The target was a radical SAM protein from Lentisphaerota.

Target sequence: MRIFNTGYSTDFDGPGTRLIYYLKGCNFRCDWCGAPESISPETQILRYPDRTAIAGSNITPEEILEKVLAARDFISGVTFGGGEPTLQYRELAATLELLRKNNIHTAMESNASTPGFLELAVMVDWLFSDLKTLDKNKFCKRVNPDVEYVEIVRANLCFAAEHQSNLVIRIPVIAGLNDEDGAQNQLLDFCRELSALRRNGVLHVQLLRQHHLGNVKYQALGLQCRCENTEPPPRENLERFAEKLNANGIKVSLFG

Starting nanobody, numbered sequentially along the chain: EVQLVESGGGLVQAGGSLRLSCAASGRSVSDFIMGWFRQAPGKERTFVARIPGEGDSTYYADSVKGRFTISRDNAKNTVYLQMNSLKPEDTAIYYCAALDFDGNFQLNIYWGQGTQVTVSS

Here is the predicted structure of the unmutated complex.
């Protein structure tokens, strides 16, 4: 598999302490993306004023298992994210199978836009799936010109809601995209549809307040930053959105 | 070079308490997932407790839950294990360990030399 980074988090990217592999390659071009080095599947050089860094390396499913087993007592499980991990679905599926055979808890973070999503969504123990906007005009401008992805994401999230017991809908709240009342109501209506598909469970939504879009990494890659505004949405907008969700029986967590 | 030095071990009666310290040098304890392990005579080394570099999410082996507490002091670059309600079964050499995620996607584990804890009945 192609990866660009590793890390860890606690009680954010799955239960407990997670070892995180960030997979390289993404089919979306979100203008708020803080990791432009995740978009290309190819190895890239980041050229800073006083140093260089390399983004991209290969790791096999067996190498991941070996490293995870060595760290087993320090972690609660493994999470796969990055760009869009489902673009590498064959090797990721093989990795997930090896990890599960060794009783390692697994999670995935996905934009829910690919054919490979359907198989992987039921293979992991925990699934975080993005819900960005259902407004096709805003989606076209800020996420991907192919607005067919809006309907693909809707269908894939409905599948996940029905078939994955441990689902978290992750909403990156972006100023001017999805932070005002009309957008909140549109997303709420869809979250209610997802909630109705949950078997005996409650839908869990994470709201992520987006703080910083890194112009430094875009410059280091020789790219033009596509974002015009780096200001996060007002906190009050997230709080109102959380109140709307809670009032409809949806479990919500706020981050940011 | 990362070095971990345990201290605070000793002899204690059952029901007593001890506080172990793990002083780190070379790097900050906040760069690692820090853990405590123990090795009883004639047995393999086993997990006791861990704490991440950031935040307060702690995790414990079932045998020590409610009795032991791991904590971190970044200013002193030290991790602690508060051991209460000690039992003879807790007798072991206690090791501090640091898991590093740094660099070349490699996992490095640094170990201390250990401190003896003996719990008498």
């Amino acid at each position: 598999m192609r990866i660009f980074n590793t890390g860890y988090s606690t009680d954010f990217d799955g239960p407990g302490t997670r070892l995180i592999y960030y997979l390289k390659g993404c089919n979306f071009r979100c203008d708020w993306c803080g990791a432009p080095e995740s978009i290309s599947p190819e190895t890239q050089i980041l050229r800073y004023p006083d140093r260089t860094a390399i983004a991209g390396s290969n790791i096999t499913p067996e190498e991941i298992l070996e490293k995870v087993l060595a760290a087993r007592d320090f972690i609660s499980g493994v999470t796969f994210g990055g760009g869009e991990p489902t673009l590498q679905y064959r090797e990721l599926a093989a990795t997930l199978e090896l990890l599960r055979k060794n009783n390692i808890h697994t999670a995935m973070e996905s934009n829910a836009s690919t054919p490979g999503f359907l198989e992987l969504a039921v293979m992991v123990d925990w699934l975080f799936s993005d819900l960005k906007t259902l407004d096709k005009n805003k989606f076209c401008k800020r996420v991907n010109p192919d607005v067919e992805y809006v309907e693909i994401v809707r269908a894939n999230l409905c599948f996940a809601a029905e078939h994955q017991s441990n689902l978290v809908i992750r909403i990156p709240v972006i100023a001017g995209l999805n932070d005002e009342d009309g957008a909140q109501n549109q997303l709420l209506d869809f979250c209610r549809e997802l909630s109705a598909l949950r078997r005996n469970g409650v839908l869990h939504v994470q709201l992520l307040r987006q703080h910083h879009l890194g112009n430094v990494k875009y410059q280091a890659l020789g790219l033009q930053c596509r974002c015009e505004n780096t200001e996060p949405p007002p906190r009050e907008n997230l709080e109102r959105f959380a109140e709307k969700l809670n009032a409809n029986g949806i479990k919500v967590s706020l981050f940011g | 070079e990362v070095q971990l030095v345990e201290s605070g071990g000793g002899l204690v009666q059952a029901g007593g308490s001890l506080r172990l310290s793990c002083a780190a040098s070379g790097r900050s304890v906040s760069d690692f997932i820090m853990g405590w392990f123990r090795q009883a005579p004639g047995k393999e080394r086993t997990f006791v407790a861990r704490i991440p570099g950031e935040g307060d999410s702690t995790y414990y082996a079932d045998s020590v839950k409610g009795r032991f507490t791991i904590s971190r002091d970044n200013a002193k670059n030290t991790v602690y294990l508060q051991m209460n309600s000690l039992k003879p079964e807790d007798t072991a050499i206690y090791y501090c360990a640091a898991l590093d995620f740094d660099g070349n996607f490699q996992l490095n584990i640094y170990w201390g030399q250990g401190t003896q804890v003996t719990v008498s009945s």

All structures and binding outcomes described here were computed predictions, and none was measured experimentally.

## Mutant 1

With I33→F, S57→R, F105→E and L107→F, the predicted affinity of the binder fell sharply. In the starting design, binder I33 lay against target Y8, T17 and F74, and binder S57 hydrogen-bonded to target D11. In CDR3, F105 covered the target strand from I3 to T6, and L107 met target K67. The mutant could not be placed reliably, and the loss could not be assigned to any one mutation. The starting design remained the parent sequence.

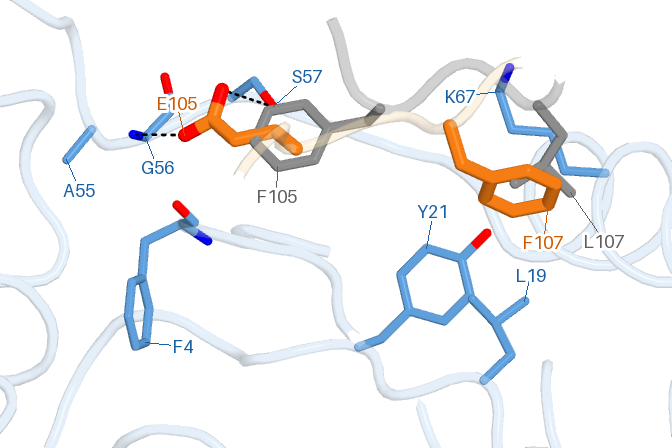
Binder F105→E and L107→F near target F4, L19, Y21 and K67, with old side chains in gray, new ones in orange and target residues in blue. In every panel, a dashed line is a polar contact in that particular model; the discussion ignores those that don't recur across predictions.

## Mutant 2

Predicted binding after R50→H was far worse than that of the parent sequence. In CDR2, R50 had hydrogen-bonded to target S76 and to the backbone of target D73 and F74, where a helix gives way to a loop. No dependable complex emerged with histidine, which is shorter, usually uncharged and probably unable to span these partners. Arginine was retained.

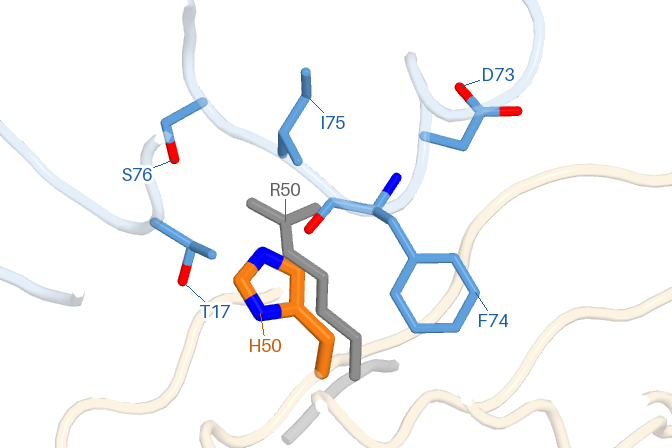
Binder R50→H with target T17, D73, F74, I75 and S76.

## Mutant 3

Carrying R50→I and A97→V, the binder was predicted to bind far worse than the parent sequence, and both mutations were discarded. Its position on the target was uncertain. An isoleucine side chain cannot supply the hydrogen bonds of binder R50, which again suggested a need for arginine. Valine may also have crowded target F74, which binder A97 had contacted, but its effect was not isolated.

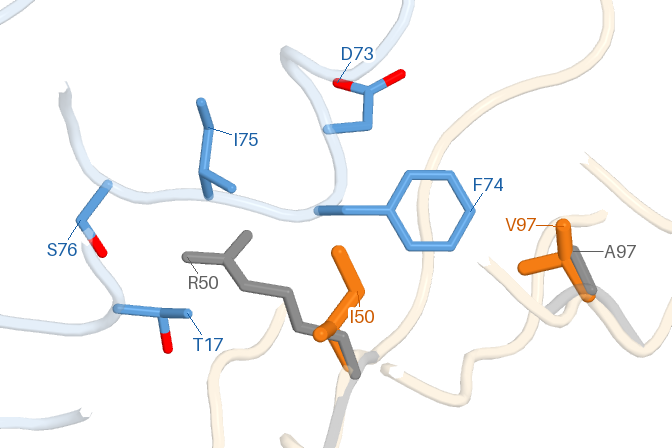
Binder R50→I and A97→V, superimposed on the earlier design's pose, with target D73, F74, I75 and S76.

## Mutant 4

G53→A on the binder lowered predicted binding relative to the parent sequence and was not kept. The CDR2 glycine had only grazed target Y8, whereas alanine rested against it. Elsewhere, binder F105 lost its contact with target F4. The added packing thus brought no net benefit, possibly because the loop depended on the backbone freedom of glycine.

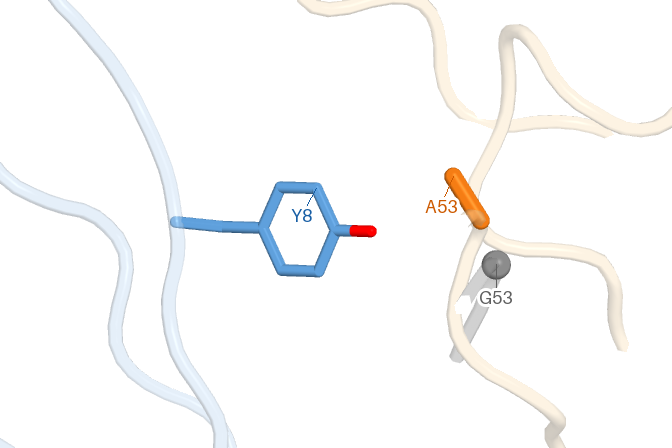
Binder G53→A beside target Y8.

## Mutant 5

For D102→A with Q106→D, the computed binding outlook was positive, and this mutant became the parent sequence. Binder Q106 had only brushed target K67, but aspartate formed a salt bridge with this helix lysine. Binder A102 lightly touched target T6 and G7, where D102 had made no stable contact. Binder F101 also gained packing against target T6 and Y21, and binder G103 a backbone hydrogen bond to target T6. Charge pairing was a plausible source of the gain, although neither mutation was tested alone.

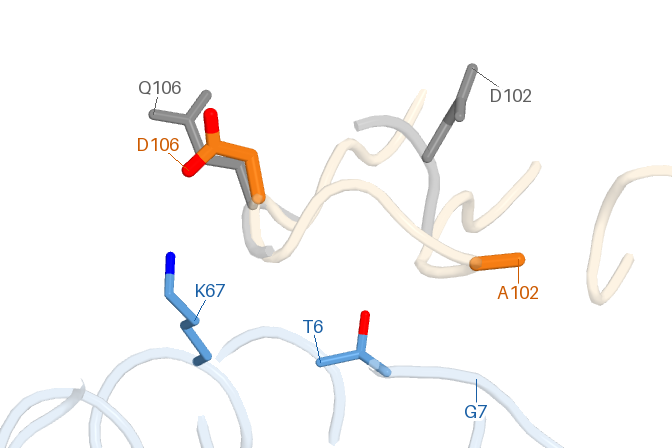
Binder Q106→D and D102→A with target T6, G7 and K67.

## Mutant 6

With G53→I and F105→Q, modelled affinity fell, and the parent sequence was retained. Binder I53 leaned on target Y8, as alanine had. Binder Q105 exchanged aromatic packing on target I3, F4 and N5 for contact with target I59 and hydrogen bonds to target S57 and the N58 backbone. Among other shifts, binder I33 lost target T17 and binder F101 lost target Y21. The result fitted a preference for glycine at binder position 53 but left the effect of glutamine unresolved.

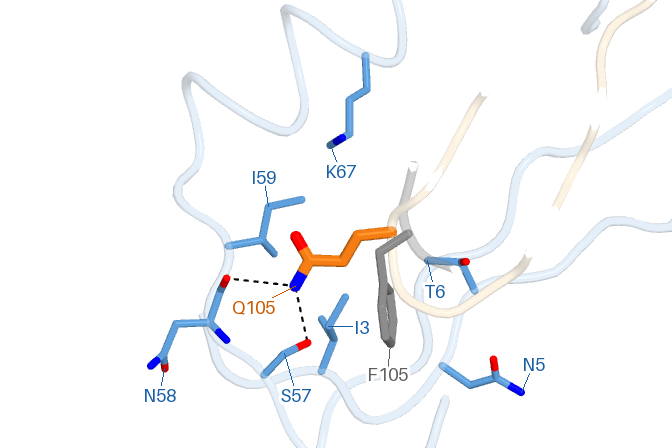
Binder F105→Q with target I3, N5, S57, N58, I59 and K67.

## Mutant 7

Predicted binding after F105→G was better than that of the parent sequence, and the mutation was carried forward. Binder position 105 gave up its packing on target I3, F4 and N5 and its backbone hydrogen bond to target K67, leaving only glancing contacts. Binder F101 shifted from target T6 and G7 to Y8, and binder A102 gained a backbone hydrogen bond to target T6. Removing the ring may have let CDR3 settle more favorably along the target strand.

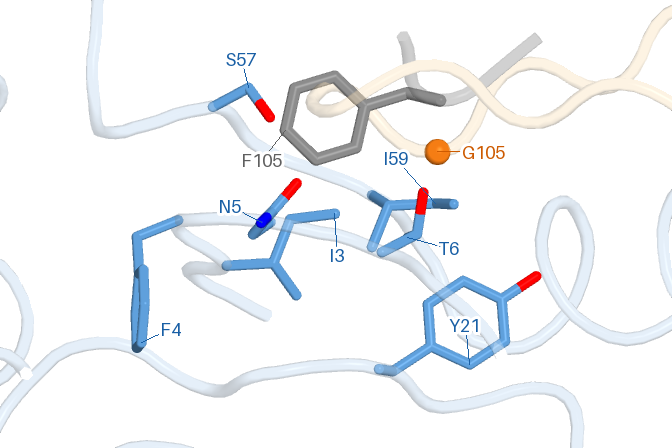
Binder F105→G with target I3, F4, N5, T6, Y21 and I59.

## Mutant 8

Carrying F32→W, the binder was expected to bind much like the parent sequence, which was kept. Both rings at this CDR1 position made only marginal contact with target Y8, so the larger one apparently found no additional surface. Binder D31 gained a backbone hydrogen bond to target Y8, and the bond to target T6 passed from binder A102 to G105.

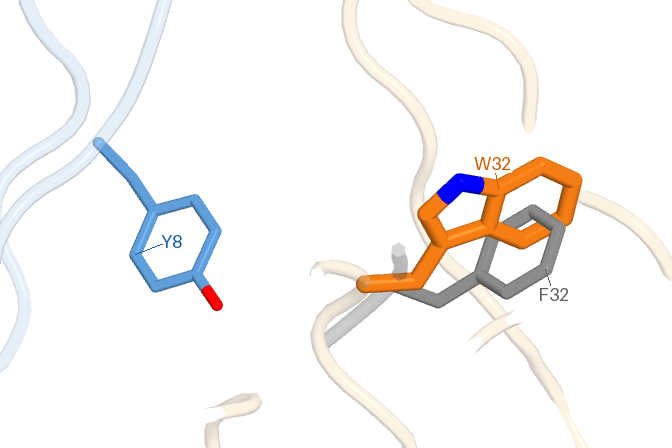
Binder F32→W beside target Y8.

## Mutant 9

G53→R and A102→R on the binder sent predicted binding far below that of the parent sequence, and neither was kept. Binder R53 preserved the backbone hydrogen bond to target Y8 and added packing against it, as did binder P52. At binder position 102, arginine lost the backbone hydrogen bond to target T6 and found no lasting partner. Either that loss or reduced flexibility in CDR2 could have contributed.

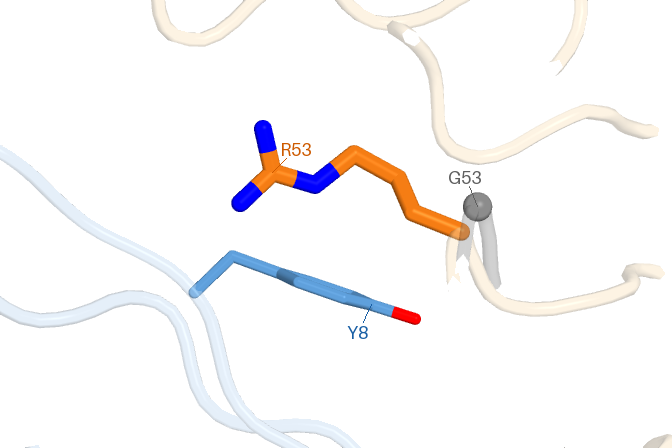
Binder G53→R beside target Y8.

## Mutant 10

The predicted outlook for F101→I with G103→P was favorable, and the pair entered the parent sequence. Binder I101 kept the contacts of phenylalanine with target Y8 and L19 and added target T6 and G7. Binder G103 had merely skimmed the strand, whereas P103 made a main-chain hydrogen bond with the backbone of target T6. Binder G105 also replaced A102 as a partner of that threonine. Proline may have stiffened the loop in a suitable shape while isoleucine fitted the strand, but their contributions were not separated.

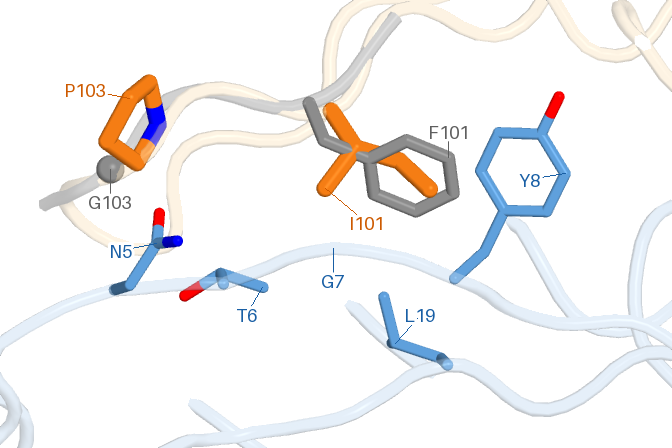
Binder F101→I and G103→P with target N5, T6, G7, Y8 and L19.

## Mutant 11

With S57→G, the computed affinity of the binder stayed about where it was, and the parent sequence was unchanged. The CDR2 serine had rested on target T10, while glycine only grazed target T10 and T17. Binder E54 gained a backbone hydrogen bond to target Y8. The serine contact appeared to be dispensable or readily offset.

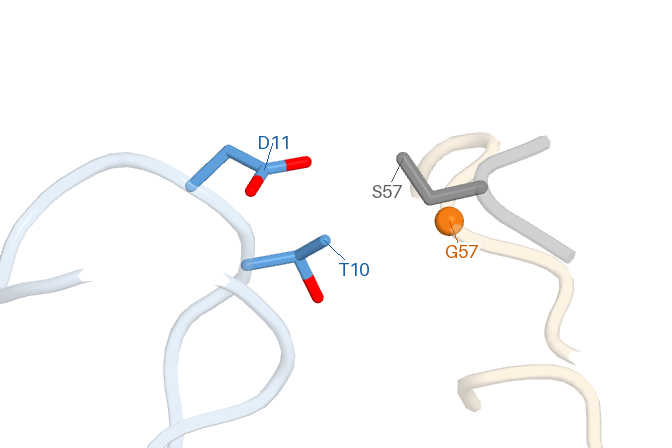
Binder S57→G with target T10 and D11.

## Mutant 12

Modelled binding after S57→G and L107→I was worse than that of the parent sequence, and the pair was dropped. Binder L107 had bridged target L19 on a strand and K67 on the helix, whereas I107 packed only against the helix, at target K67 and A71. Binder G57 again made only faint contacts. Because S57→G alone had been neutral, L107→I was the likely cause, perhaps because branching nearer the backbone put target L19 out of reach.

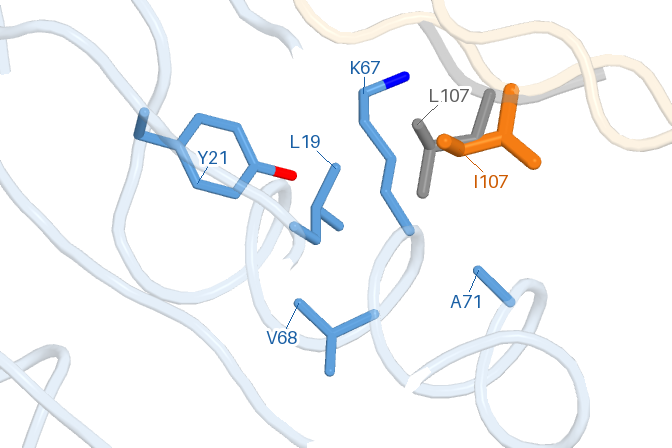
Binder L107→I with target L19, Y21, K67, V68 and A71.

## Mutant 13

Carrying G35→T and G105→L, the binder was predicted to bind far more weakly than the parent sequence, which was retained. Both side chains added packing, binder T35 against target F74 and binder L105 against target I3. However, binder positions 103 and 105 lost their hydrogen bonds to target T6. New backbone bonds from binder A102 to target T6 and from L105 to target K67 apparently did not compensate. Bulk at position 105 may have displaced CDR3, consistent with the earlier gain from removing phenylalanine, although T35 could also have contributed.

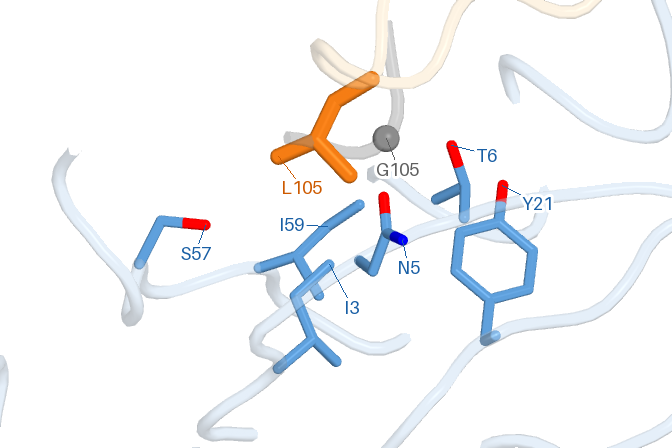
Binder G105→L with target I3, N5, T6, Y21, S57 and I59.

## Mutant 14

L99→Y and I109→M on the binder reduced predicted binding greatly, and the parent sequence stood. Binder L99 had lain against target A71 and F74, and binder I109 against target F74. The mutant yielded no reliable binding geometry. A larger, more polar tyrosine might fit this hydrophobic patch poorly, but no new contacts were available to support that reading or to exclude a role for methionine.

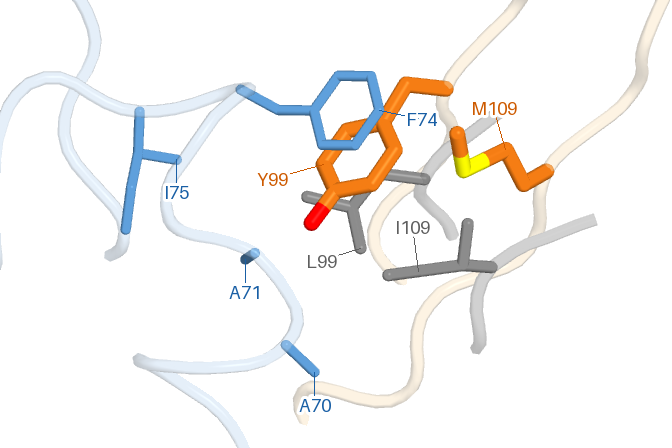
Binder L99→Y and I109→M with target A70, A71, F74 and I75.

## Mutant 15

For S57→T, Y59→P, L107→N and I109→L, the computed outlook was strongly negative, and none was carried forward. Binder Y59 had hydrogen-bonded to target D11 and contacted target G16, but neither P59 nor T57 engaged the target consistently. The polar binder N107 kept only traces of the leucine contacts with target L19 and K67, while binder L109 still met target F74. Hydrogen bonding from CDR3 to target T6 also diminished. The decline may have reflected losses in both loops.

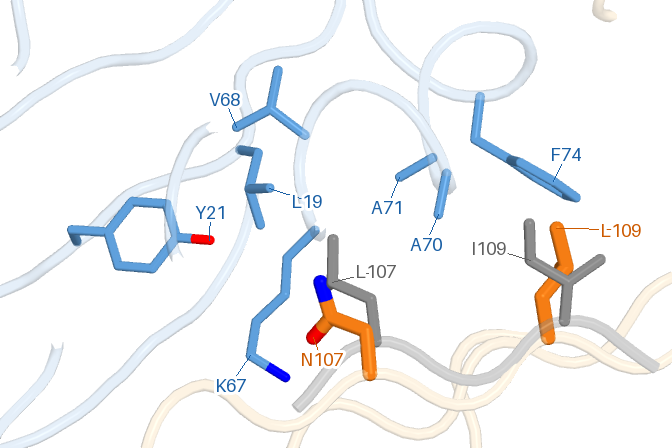
Binder L107→N and I109→L with target L19, Y21, K67, A71 and F74.

## Mutant 16

With D31→N, F32→M, D56→I and S57→G, predicted affinity rose, and this mutant became the parent sequence. Neither binder aspartate had made a stable target contact. Binder N31 now formed a backbone hydrogen bond to target Y8, while M32 stayed at the fringe of that tyrosine. Binder I56 and G57 only brushed target T10. The new bond or the removal of negative charge may have helped, but a similar bond had appeared in mutant 8 without benefit, so the contacts did not fully explain the gain.

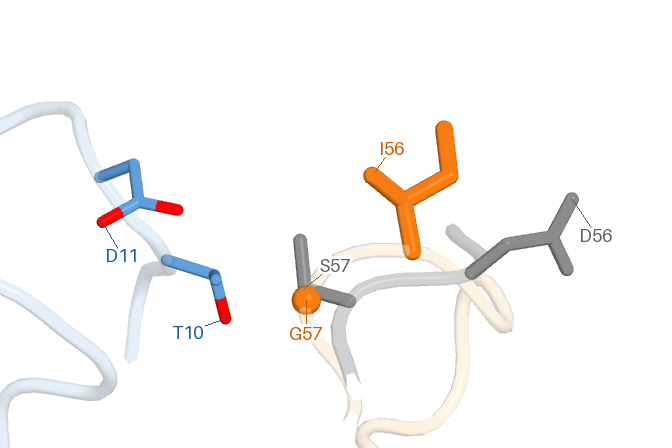
Binder S57→G and D56→I with target T10 and D11.

## Mutant 17

Predicted binding after I101→L was worse than that of the parent sequence, and isoleucine was retained. Leucine still contacted target G7, Y8 and L19 but no longer reached T6. Binder P103 lost its hydrogen bonding to target T6, although binder A102 gained a bond there, and binder P52 lost target T10. The branching of isoleucine probably helped seat CDR3 against the strand in a way that hydrophobicity alone did not.

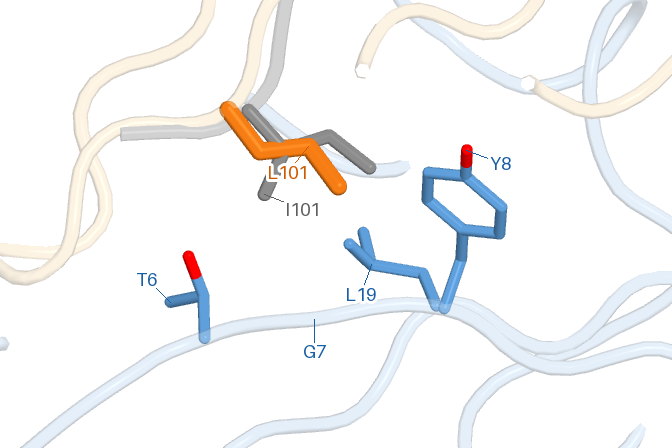
Binder I101→L with target T6, G7, Y8 and L19.

## Final design and target preferences

Mutant 16 was the best design overall, with a confidently modelled interface and far better predicted binding than the starting nanobody. It carried D31→N, F32→M, D56→I, S57→G, F101→I, D102→A, G103→P, F105→G and Q106→D.

Final sequence: EVQLVESGGGLVQAGGSLRLSCAASGRSVSNMIMGWFRQAPGKERTFVARIPGEGIGTYYADSVKGRFTISRDNAKNTVYLQMNSLKPEDTAIYYCAALDIAPNGDLNIYWGQGTQVTVSS

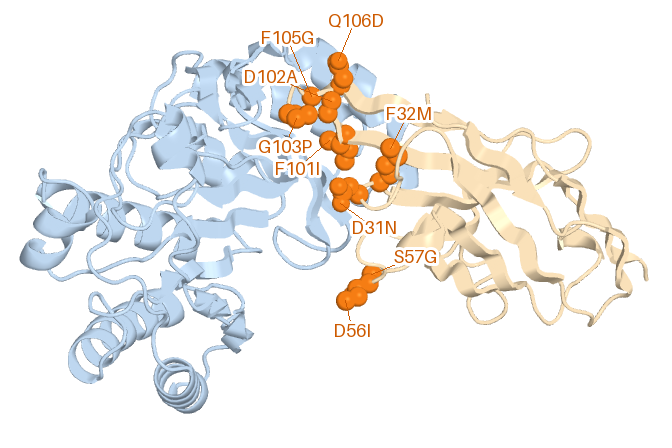
The whole final complex, with the target in pale blue, the binder in pale orange and side chains that differ from the start as orange spheres.

At the target helix, the predictions favored a hydrophobic enclosure of target F74, formed by binder I33, F37, A97, L99 and I109. They also favored arginine at binder position 50, hydrogen-bonded to target S76 and the backbone of target D73 and F74. Target K67 was best served by an aspartate at binder position 106 and a leucine at 107 that also reached target L19.

Along the target strand from T6 to Y8, the predictions favored close backbone contact over bulky side chains. The preferred CDR3 combined isoleucine at 101, alanine at 102, proline at 103 and glycine at 105, while binder N31 and G53 made backbone hydrogen bonds to target Y8. Binder positions 32 and 57 tolerated some change.

The models argued against replacing binder R50, adding side chains at G53 or bulk at G105, and interchanging leucine and isoleucine at positions 101 and 107. Altering binder Y59, L99 or I109 also appeared risky, although these were changed only in combinations. Added packing did not in itself improve predicted binding, particularly when hydrogen bonds to target T6 were lost.